Substitutions in a minibinder against an SCP2 sterol-binding domain-containing protein

The target was the SCP2 sterol-binding domain-containing protein of a Saprospiraceae bacterium: METFDFLMNLPNKVNALALEGMNTCFHFDLEGEGGGQVSVIVENGKMISQSGLVGTASCIIRAQAADLKKVFKGELNPMMAILTGKLKISNQAEMLKFAKLLGWM

The starting minibinder had this sequence: DELIDRIFALLRRIYEKYKRIRRRRRRRDDDDDEDDEALEKRFQFLLNLVFRALVRAAEDDEKNGEKAKKENARALKMILRILRRFLRILENL

The predicted pose of the binder on its target:
Amino acid sequence: METFDFLMNLPNKVNALALEGMNTCFHFDLEGEGGGQVSVIVENGKMISQSGLVGTASCIIRAQAADLKKVFKGELNPMMAILTGKLKISNQAEMLKFAKLLGWM
Amino acid sequence: DELIDRIFALLRRIYEKYKRIRRRRRRRDDDDDEDDEALEKRFQFLLNLVFRALVRAAEDDEKNGEKAKKENARALKMILRILRRFLRILENL
Repeated sequence: METFDFLMNLPNKVNALALEGMNTCFHFDLEGEGGGQVSVIVENGKMISQSGLVGTASCIIRAQAADLKKVFKGELNPMMAILTGKLKISNQAEMLKFAKLLGWM
Repeated sequence: DELIDRIFALLRRIYEKYKRIRRRRRRRDDDDDEDDEALEKRFQFLLNLVFRALVRAAEDDEKNGEKAKKENARALKMILRILRRFLRILENL
């Protein structure tokens, strides 16, 4: 499954109870094959993924689609990806709040 | 959060020192493959420990009020102190 498609399907994979009380918007700006732009919005106990960079993001994540795919598959440690510059994250505190929903824990 | 950004910046500096140490050991032709793998595993173990602590602190801030934020700030400052000490140890290698 390509990285873009994975992010678009993320709302179907998350537990709604884990979303309670969260309000955030992530922009994923992914280059390369399987990439694209996705907004992941969490509001009122629901998660929605939309193609494009919709609204104002609390956190922007930029990467090559292939690198982020490896992170989601557990083949690349997300902290190593951040330290080596493969994942560029605009708001690390916000990313940490979302780490479990992203499957990075 | 400024403390979280400082922790990531410090981890980057620690990683750069680990890379320098690894390059030096490889040049000395000194069982480099096993030593490099062991060093990388130890650094990733450190990253995972720090990452878990950061995620836990971020979750507590969401659930708890002003008192929890002060206590999490103290925990993050302790992490910073530990990482600065670790970096100094690496710099003397």

All structures and binding effects described here were predicted by computation, and none was measured.

The first mutant, F8L+R12L+A58G+E62V, took the starting design as its baseline, in which binder Phe8 lay against target Met79, Ile82 and Gln92, and binder Glu62 formed a salt bridge with target Lys97. The substitutions appeared to leave predicted affinity lower. Contact with target Ile82 and the salt bridge both disappeared, and binder Gly58 hardly reached the target, so several losses may have added up.

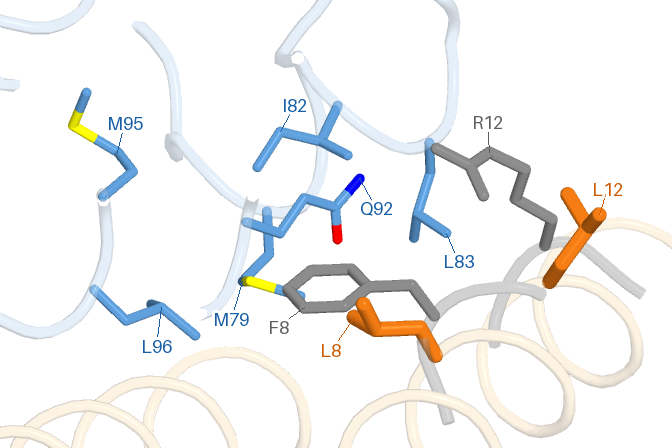
F8L and R12L are shown near target Met79, Ile82, Leu83 and Gln92, with old side chains gray, new ones orange and target residues blue. In every panel, a dashed line is a polar contact in that particular model; some don't hold up in repeat predictions, and the text doesn't count them.

I7V+Q44G+L47G+E62A removed the side chain of binder Leu47, which had rested on target Met79, Met80 and Leu83. Relative to the baseline, modelled binding deteriorated. Binder Gly47 only grazed target Met79, and binder Ala62 had no lasting partner. The two glycines may also have loosened the binder's second helix.

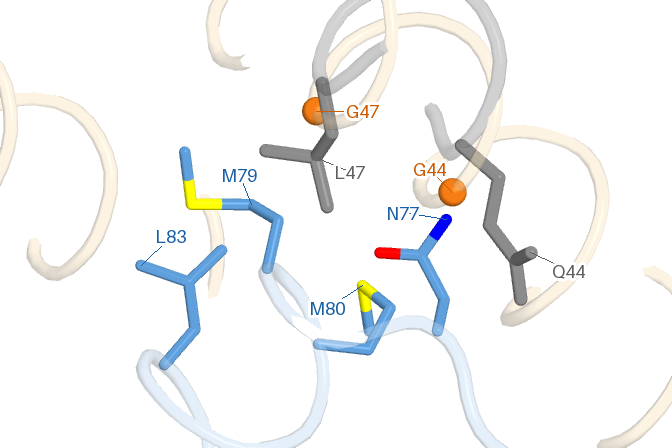
L47G and Q44G are shown with target Asn77, Met79, Met80 and Leu83.

D1F+I4Y+R12N+F51I replaced binder Phe51, whose ring sat among target Pro78, Met79, Leu96, Trp104 and Met105. The computed verdict was much worse binding. No reliable complex emerged; isoleucine plausibly could not fill this hydrophobic site, although its effect was not isolated.

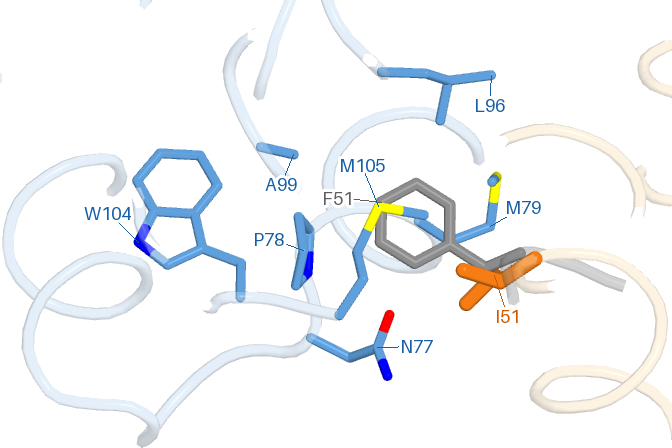
F51I is shown with target Pro78, Met79, Leu96, Trp104 and Met105.

R12A+F43Y+V55A+E62T shortened binder Val55, which had touched target Ala99, Lys100 and Met105. Predicted affinity went down sharply. Binder Ala55 reached only target Met105, binder Tyr43 lacked the contact with target Leu83, and the salt bridge to target Lys97 was gone, suggesting a looser fit along the second helix.

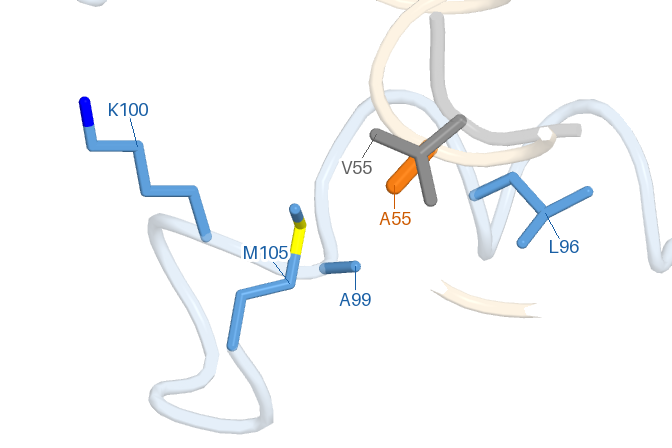
V55A is shown with target Leu96, Ala99, Lys100 and Met105.

D1E+L47I+V55P+A58K altered binder Leu47 and Val55 again, along with binder Ala58, a neighbour of target Leu96 and Lys97. Computationally, this mutant bound far less favorably than the baseline. Its placement was uncertain, but proline lacks the backbone hydrogen bond donor that a helix uses and may have distorted the second helix.

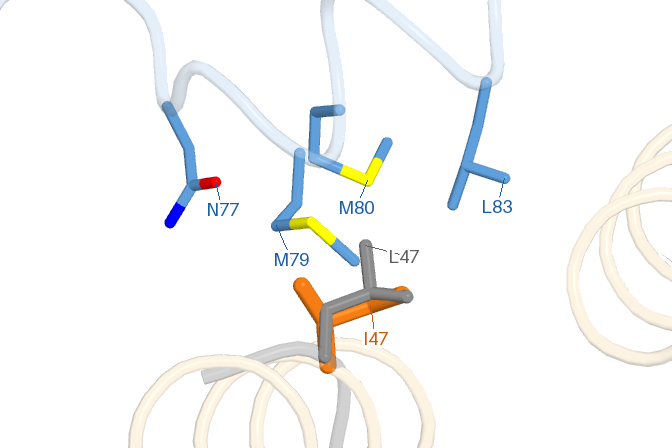
L47I is shown with target Met79, Met80 and Leu83.

D1E+I4L+N48S+L54V made chemically conservative changes, including one at binder Ile4, which had contacted target Gln92, Ala93 and Leu96. According to the prediction, the mutant bound far worse than the baseline. Binder Glu1 and Leu4 made no steady contact, whereas Ser48 and Val54 kept their partners, which pointed to a weakened hold at the start of the first helix.

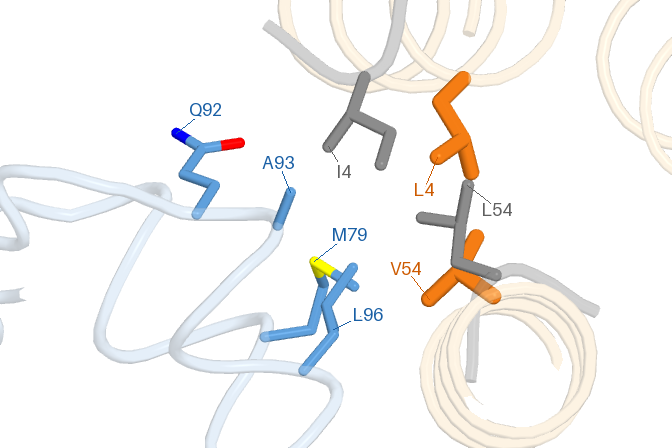
I4L and L54V are shown with target Gln92, Ala93 and Leu96.

L47A+N48D+E59L+N92R trimmed binder Leu47 and replaced binder Asn48, hydrogen-bonded to target Asn77, and binder Glu59, salt-bridged to target Lys100. The set appeared to leave predicted affinity higher, and it became the baseline. Binder Ala47 still met target Met79, binder Asp48 kept the hydrogen bond, and binder Leu59 lay along target Lys97 and Lys100, while binder Arg92 had no steady contact. Leucine against the lysines' nonpolar stems, or alanine's preference for helices, may have helped, but no single substitution could be credited.

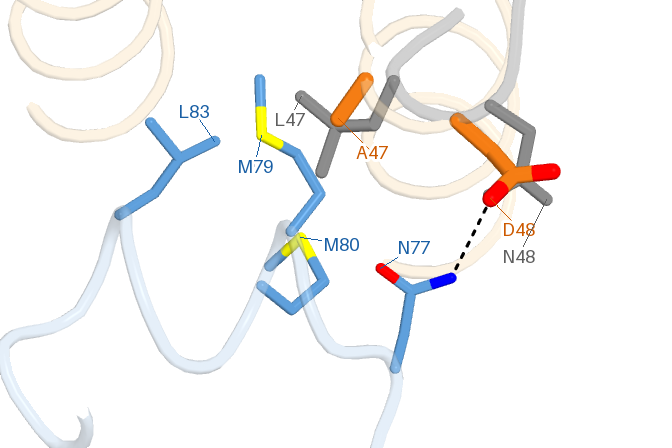
L47A and N48D are shown with target Asn77, Met79, Met80 and Leu83.

D5I+F8V+R12Y+F51L removed the rings of binder Phe8 and Phe51, the latter now also touching target Met95. Against the new baseline, modelled binding deteriorated severely. No dependable binding mode was found, consistent with leucine being too small a replacement at binder position 51.

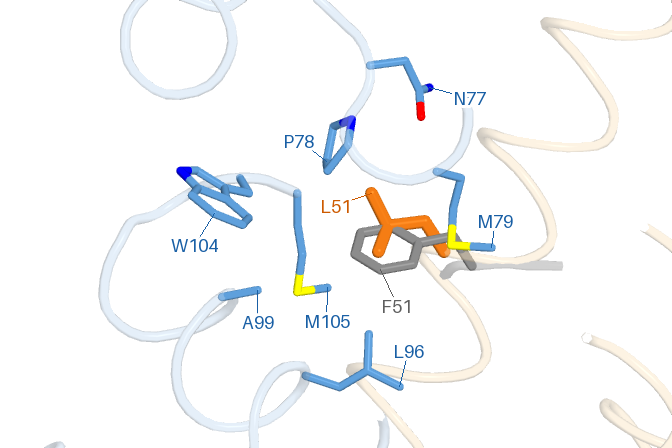
F51L is shown with target Met79, Leu96, Trp104 and Met105.

D1E+F8Y+E40D+L54M added a hydroxyl to binder Phe8, beside target Met79, Ile82 and Gln92, and changed binder Leu54, which rested on target Leu96. The computed verdict was weaker binding. Binder Tyr8 gained a hydrogen bond to target Gln92 but left Ile82, while binder Met54 kept its partner. These mixed changes offered no clear explanation.

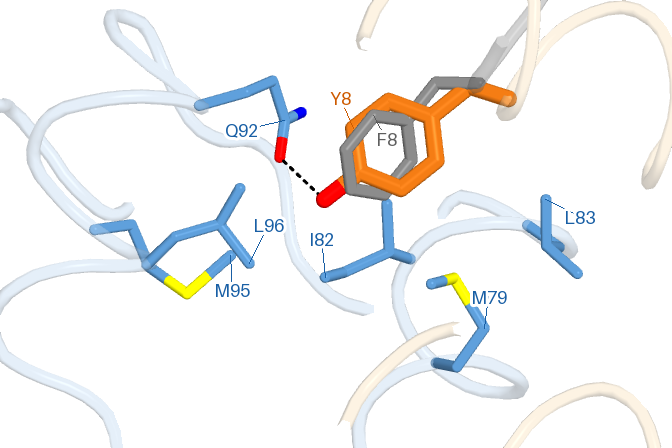
F8Y is shown with target Met79, Ile82 and Gln92.

E40K+A47K+D48E+L54K put lysines in place of binder Ala47 and Leu54, which had touched target Met79 and Leu96, respectively. Predicted affinity fell steeply. The binder could not be placed with confidence, probably because burying charges against nonpolar side chains costs them their hydration.

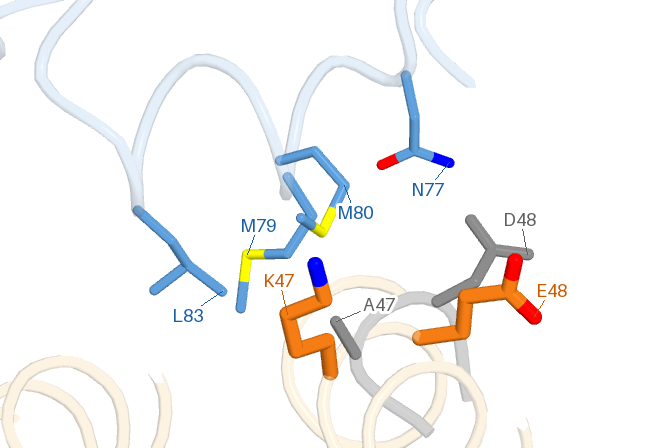
A47K and D48E are laid onto the baseline pose near target Asn77, Met79 and Met80.

F8T+R12I+F51I+A58Y changed binder Phe8, Phe51 and Ala58 together with Arg12, which had hydrogen-bonded to the backbone of target Ile82. In the computation, this mutant compared very unfavorably with the baseline. It gave no trustworthy complex; losing two rings while crowding a closely fitted alanine position was a plausible cause.

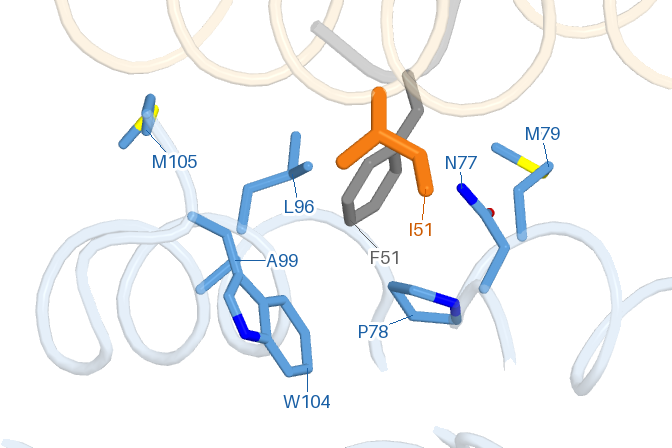
F51I is shown with target Met79, Leu96, Ala99 and Trp104.

F8Q+E40R+A47K+L54W made binder Phe8 and Ala47, both neighbours of target Met79, polar, and enlarged binder Leu54. The prediction had it binding far worse than the baseline. Its contacts could not be assigned, but glutamine and lysine presumably suited the methionine-rich surface poorly.

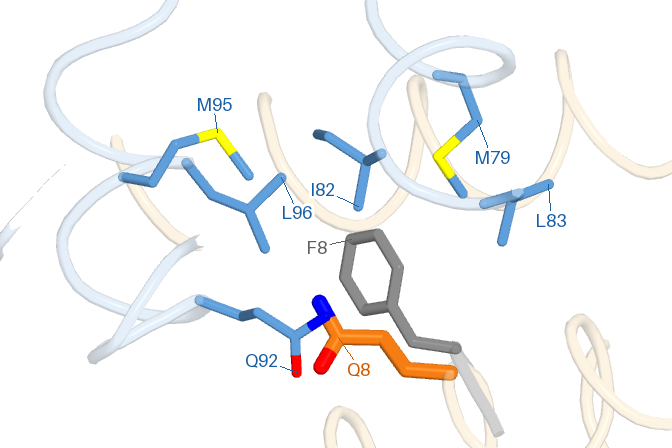
F8Q is laid onto the baseline pose near target Met79, Ile82 and Gln92.

F8V+Q44S+R52Q+E62L removed the ring of binder Phe8 from beside target Met79 and Ile82, and the charge of binder Glu62 from beside target Lys97. It seemed to leave predicted affinity about where it was, and the baseline was kept. Binder Val8 touched only target Gln92, but binder Leu62 found target Met22, and binder Asp5 hydrogen-bonded to target Gln92. Such gains may have offset the losses; neither the ring nor the salt bridge appeared indispensable.

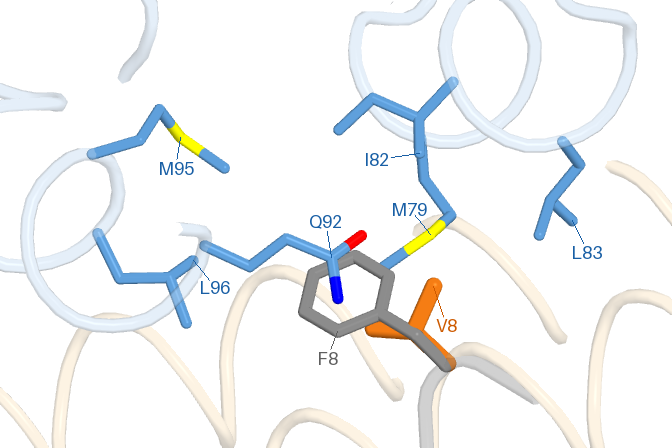
F8V is shown with target Met79, Ile82 and Gln92.

R12Y+F43M+Q44N+L49W replaced binder Arg12, which engaged target Ile82 and Leu83, and binder Phe43 and Gln44, both against target Met80. Relative to the baseline, modelled binding improved, and this mutant became the new baseline. Binder Tyr12 preserved the backbone hydrogen bond and the contact with target Leu83, while binder Trp49 had no steady partner. Binder Tyr15, Ala47 and Phe51 gained contacts with target Leu83, Met80 and Ala99, respectively, although the hydrogen bond to target Asn77 lapsed. The set as a whole may have seated the nonpolar face more closely.

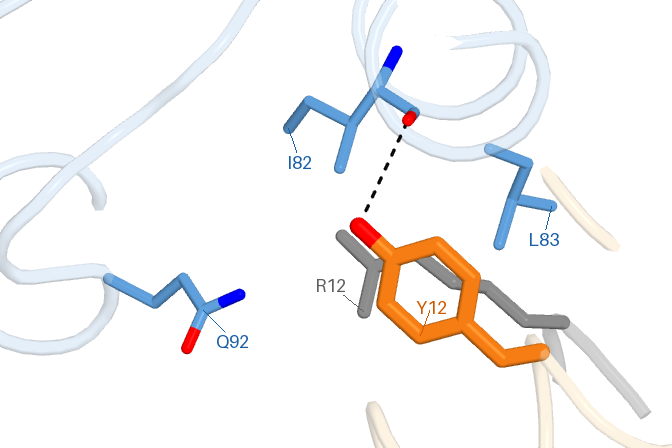
R12Y is shown with target Ile82, Leu83 and Gln92.

L11V+A47K+F51S+V55G altered three binder residues touching target Met79, as well as binder Val55, which lay on target Ala99 and Met105. The computed verdict was greatly worsened binding. No credible arrangement resulted, probably because much of the hydrophobic face had been removed or made polar.

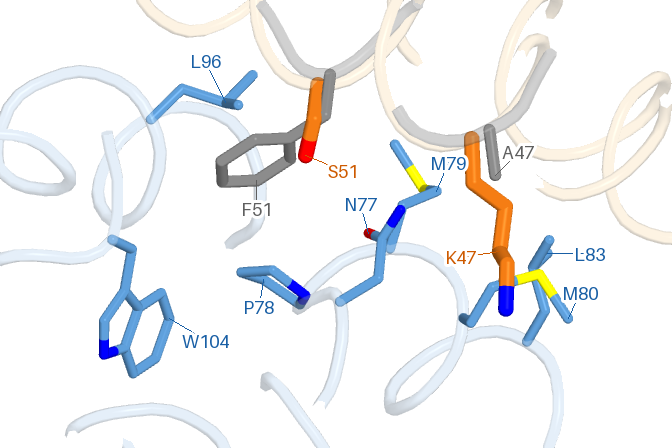
F51S and A47K are laid onto the baseline pose near target Met79, Met80, Leu96 and Trp104.

M43F+D48N+A58G+E62D restored two starting residues and shortened binder Ala58 and Glu62, both in contact with target Lys97. Predicted affinity dropped markedly. Binder Phe43 regained target Leu83, but binder Gly58 and Asp62 made no lasting contact. Aspartate kept the charge yet apparently lacked the reach, and glycine may have destabilized that end of the helix.

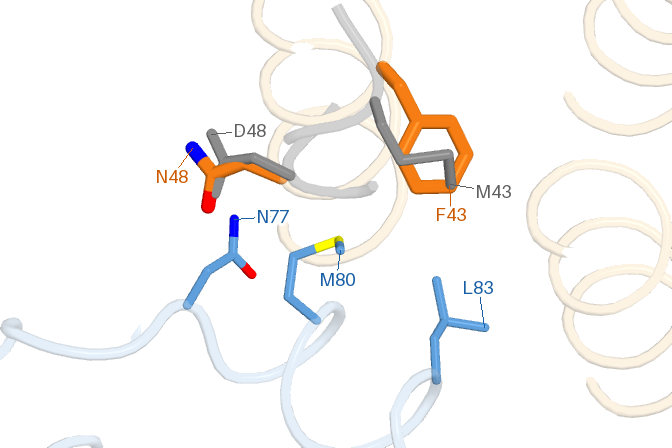
M43F and D48N are shown with target Asn77, Met80 and Leu83.

D1V+N44W+V55D+E62W introduced two tryptophans and placed a charge where binder Val55 had met target Ala99 and Met105. Computationally, the mutant bound much less favorably than the baseline. Both tryptophans made new contacts, binder Trp44 reaching target Leu76 and binder Trp62 reaching target Glu20, Gly21 and Met22. Binder Asp55 formed a salt bridge with target Lys100 but left Ala99, and the bridge to target Lys97 was lost. The cost of a carboxylate in a nonpolar site may have outweighed the gains.

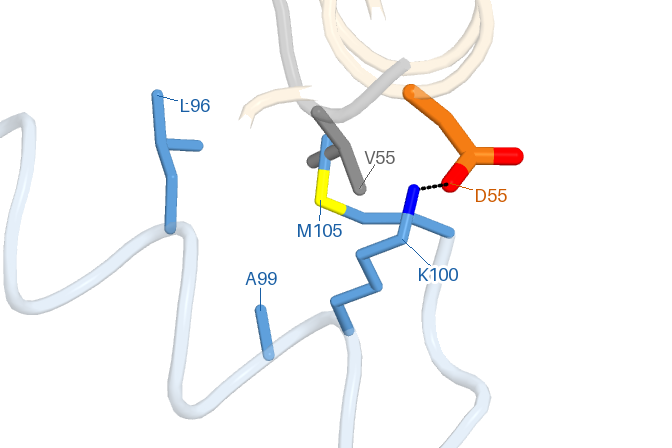
V55D is shown with target Ala99, Lys100 and Met105.

F8H+N44R+A58E+E62R changed binder Phe8, next to target Met79, and binder Ala58 and Glu62, next to target Lys97. According to the prediction, it bound far worse than the baseline. Its position on the target was unresolved; crowding by binder Glu58 and repulsion between binder Arg62 and target Lys97 were possible causes.

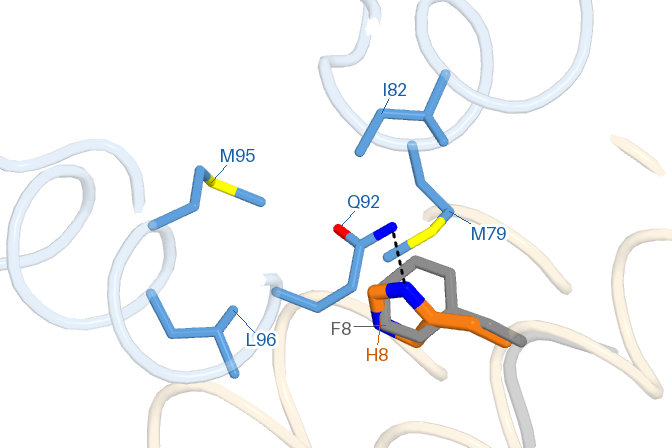
F8H is shown with target Met79, Ile82 and Gln92.

The best design overall carried R12Y+F43M+Q44N+L47A+N48D+L49W+E59L+N92R. It was predicted to bind better than the starting design, through a confidently modelled interface, and had this sequence: DELIDRIFALLYRIYEKYKRIRRRRRRRDDDDDEDDEALEKRMNFLADWVFRALVRAALDDEKNGEKAKKENARALKMILRILRRFLRILERL

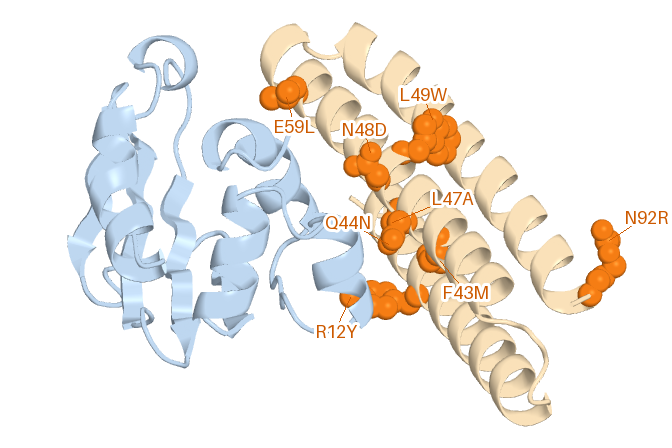
The final complex is shown with the target pale blue, the binder pale orange and side chains that differ from the start as orange spheres.

Taken together, the predictions favored a largely nonpolar face, built from two helices, over target Met79, Met80, Leu83 and Leu96. Because substitutions always came in groups, the preference at each position remained an inference. The strongest cases were the aromatic ring of binder Phe51, set among target Met79, Leu96 and Trp104, and the compact hydrophobic side chain of binder Val55, against target Ala99 and Met105: every mutant that changed either was predicted to bind far worse. Around them, the favored binder residues were aliphatic Ile4 and Leu54 on target Leu96, and small, helix-forming alanines at binder positions 47 and 58.

On the binder's first helix, the predictions favored nonpolar Phe8 and Leu11 against target Met79, with valine tolerated at position 8 in one combination, and binder Tyr12 and Tyr15 over target Leu83. At the rim, binder Glu62 paired with target Lys97, though leucine was also accommodated there. The predictions disfavored glycine or proline in the second helix and charged side chains at binder positions 47, 54, 55 and 58, and extra contacts at the edge did not appear to compensate for a disturbed hydrophobic centre.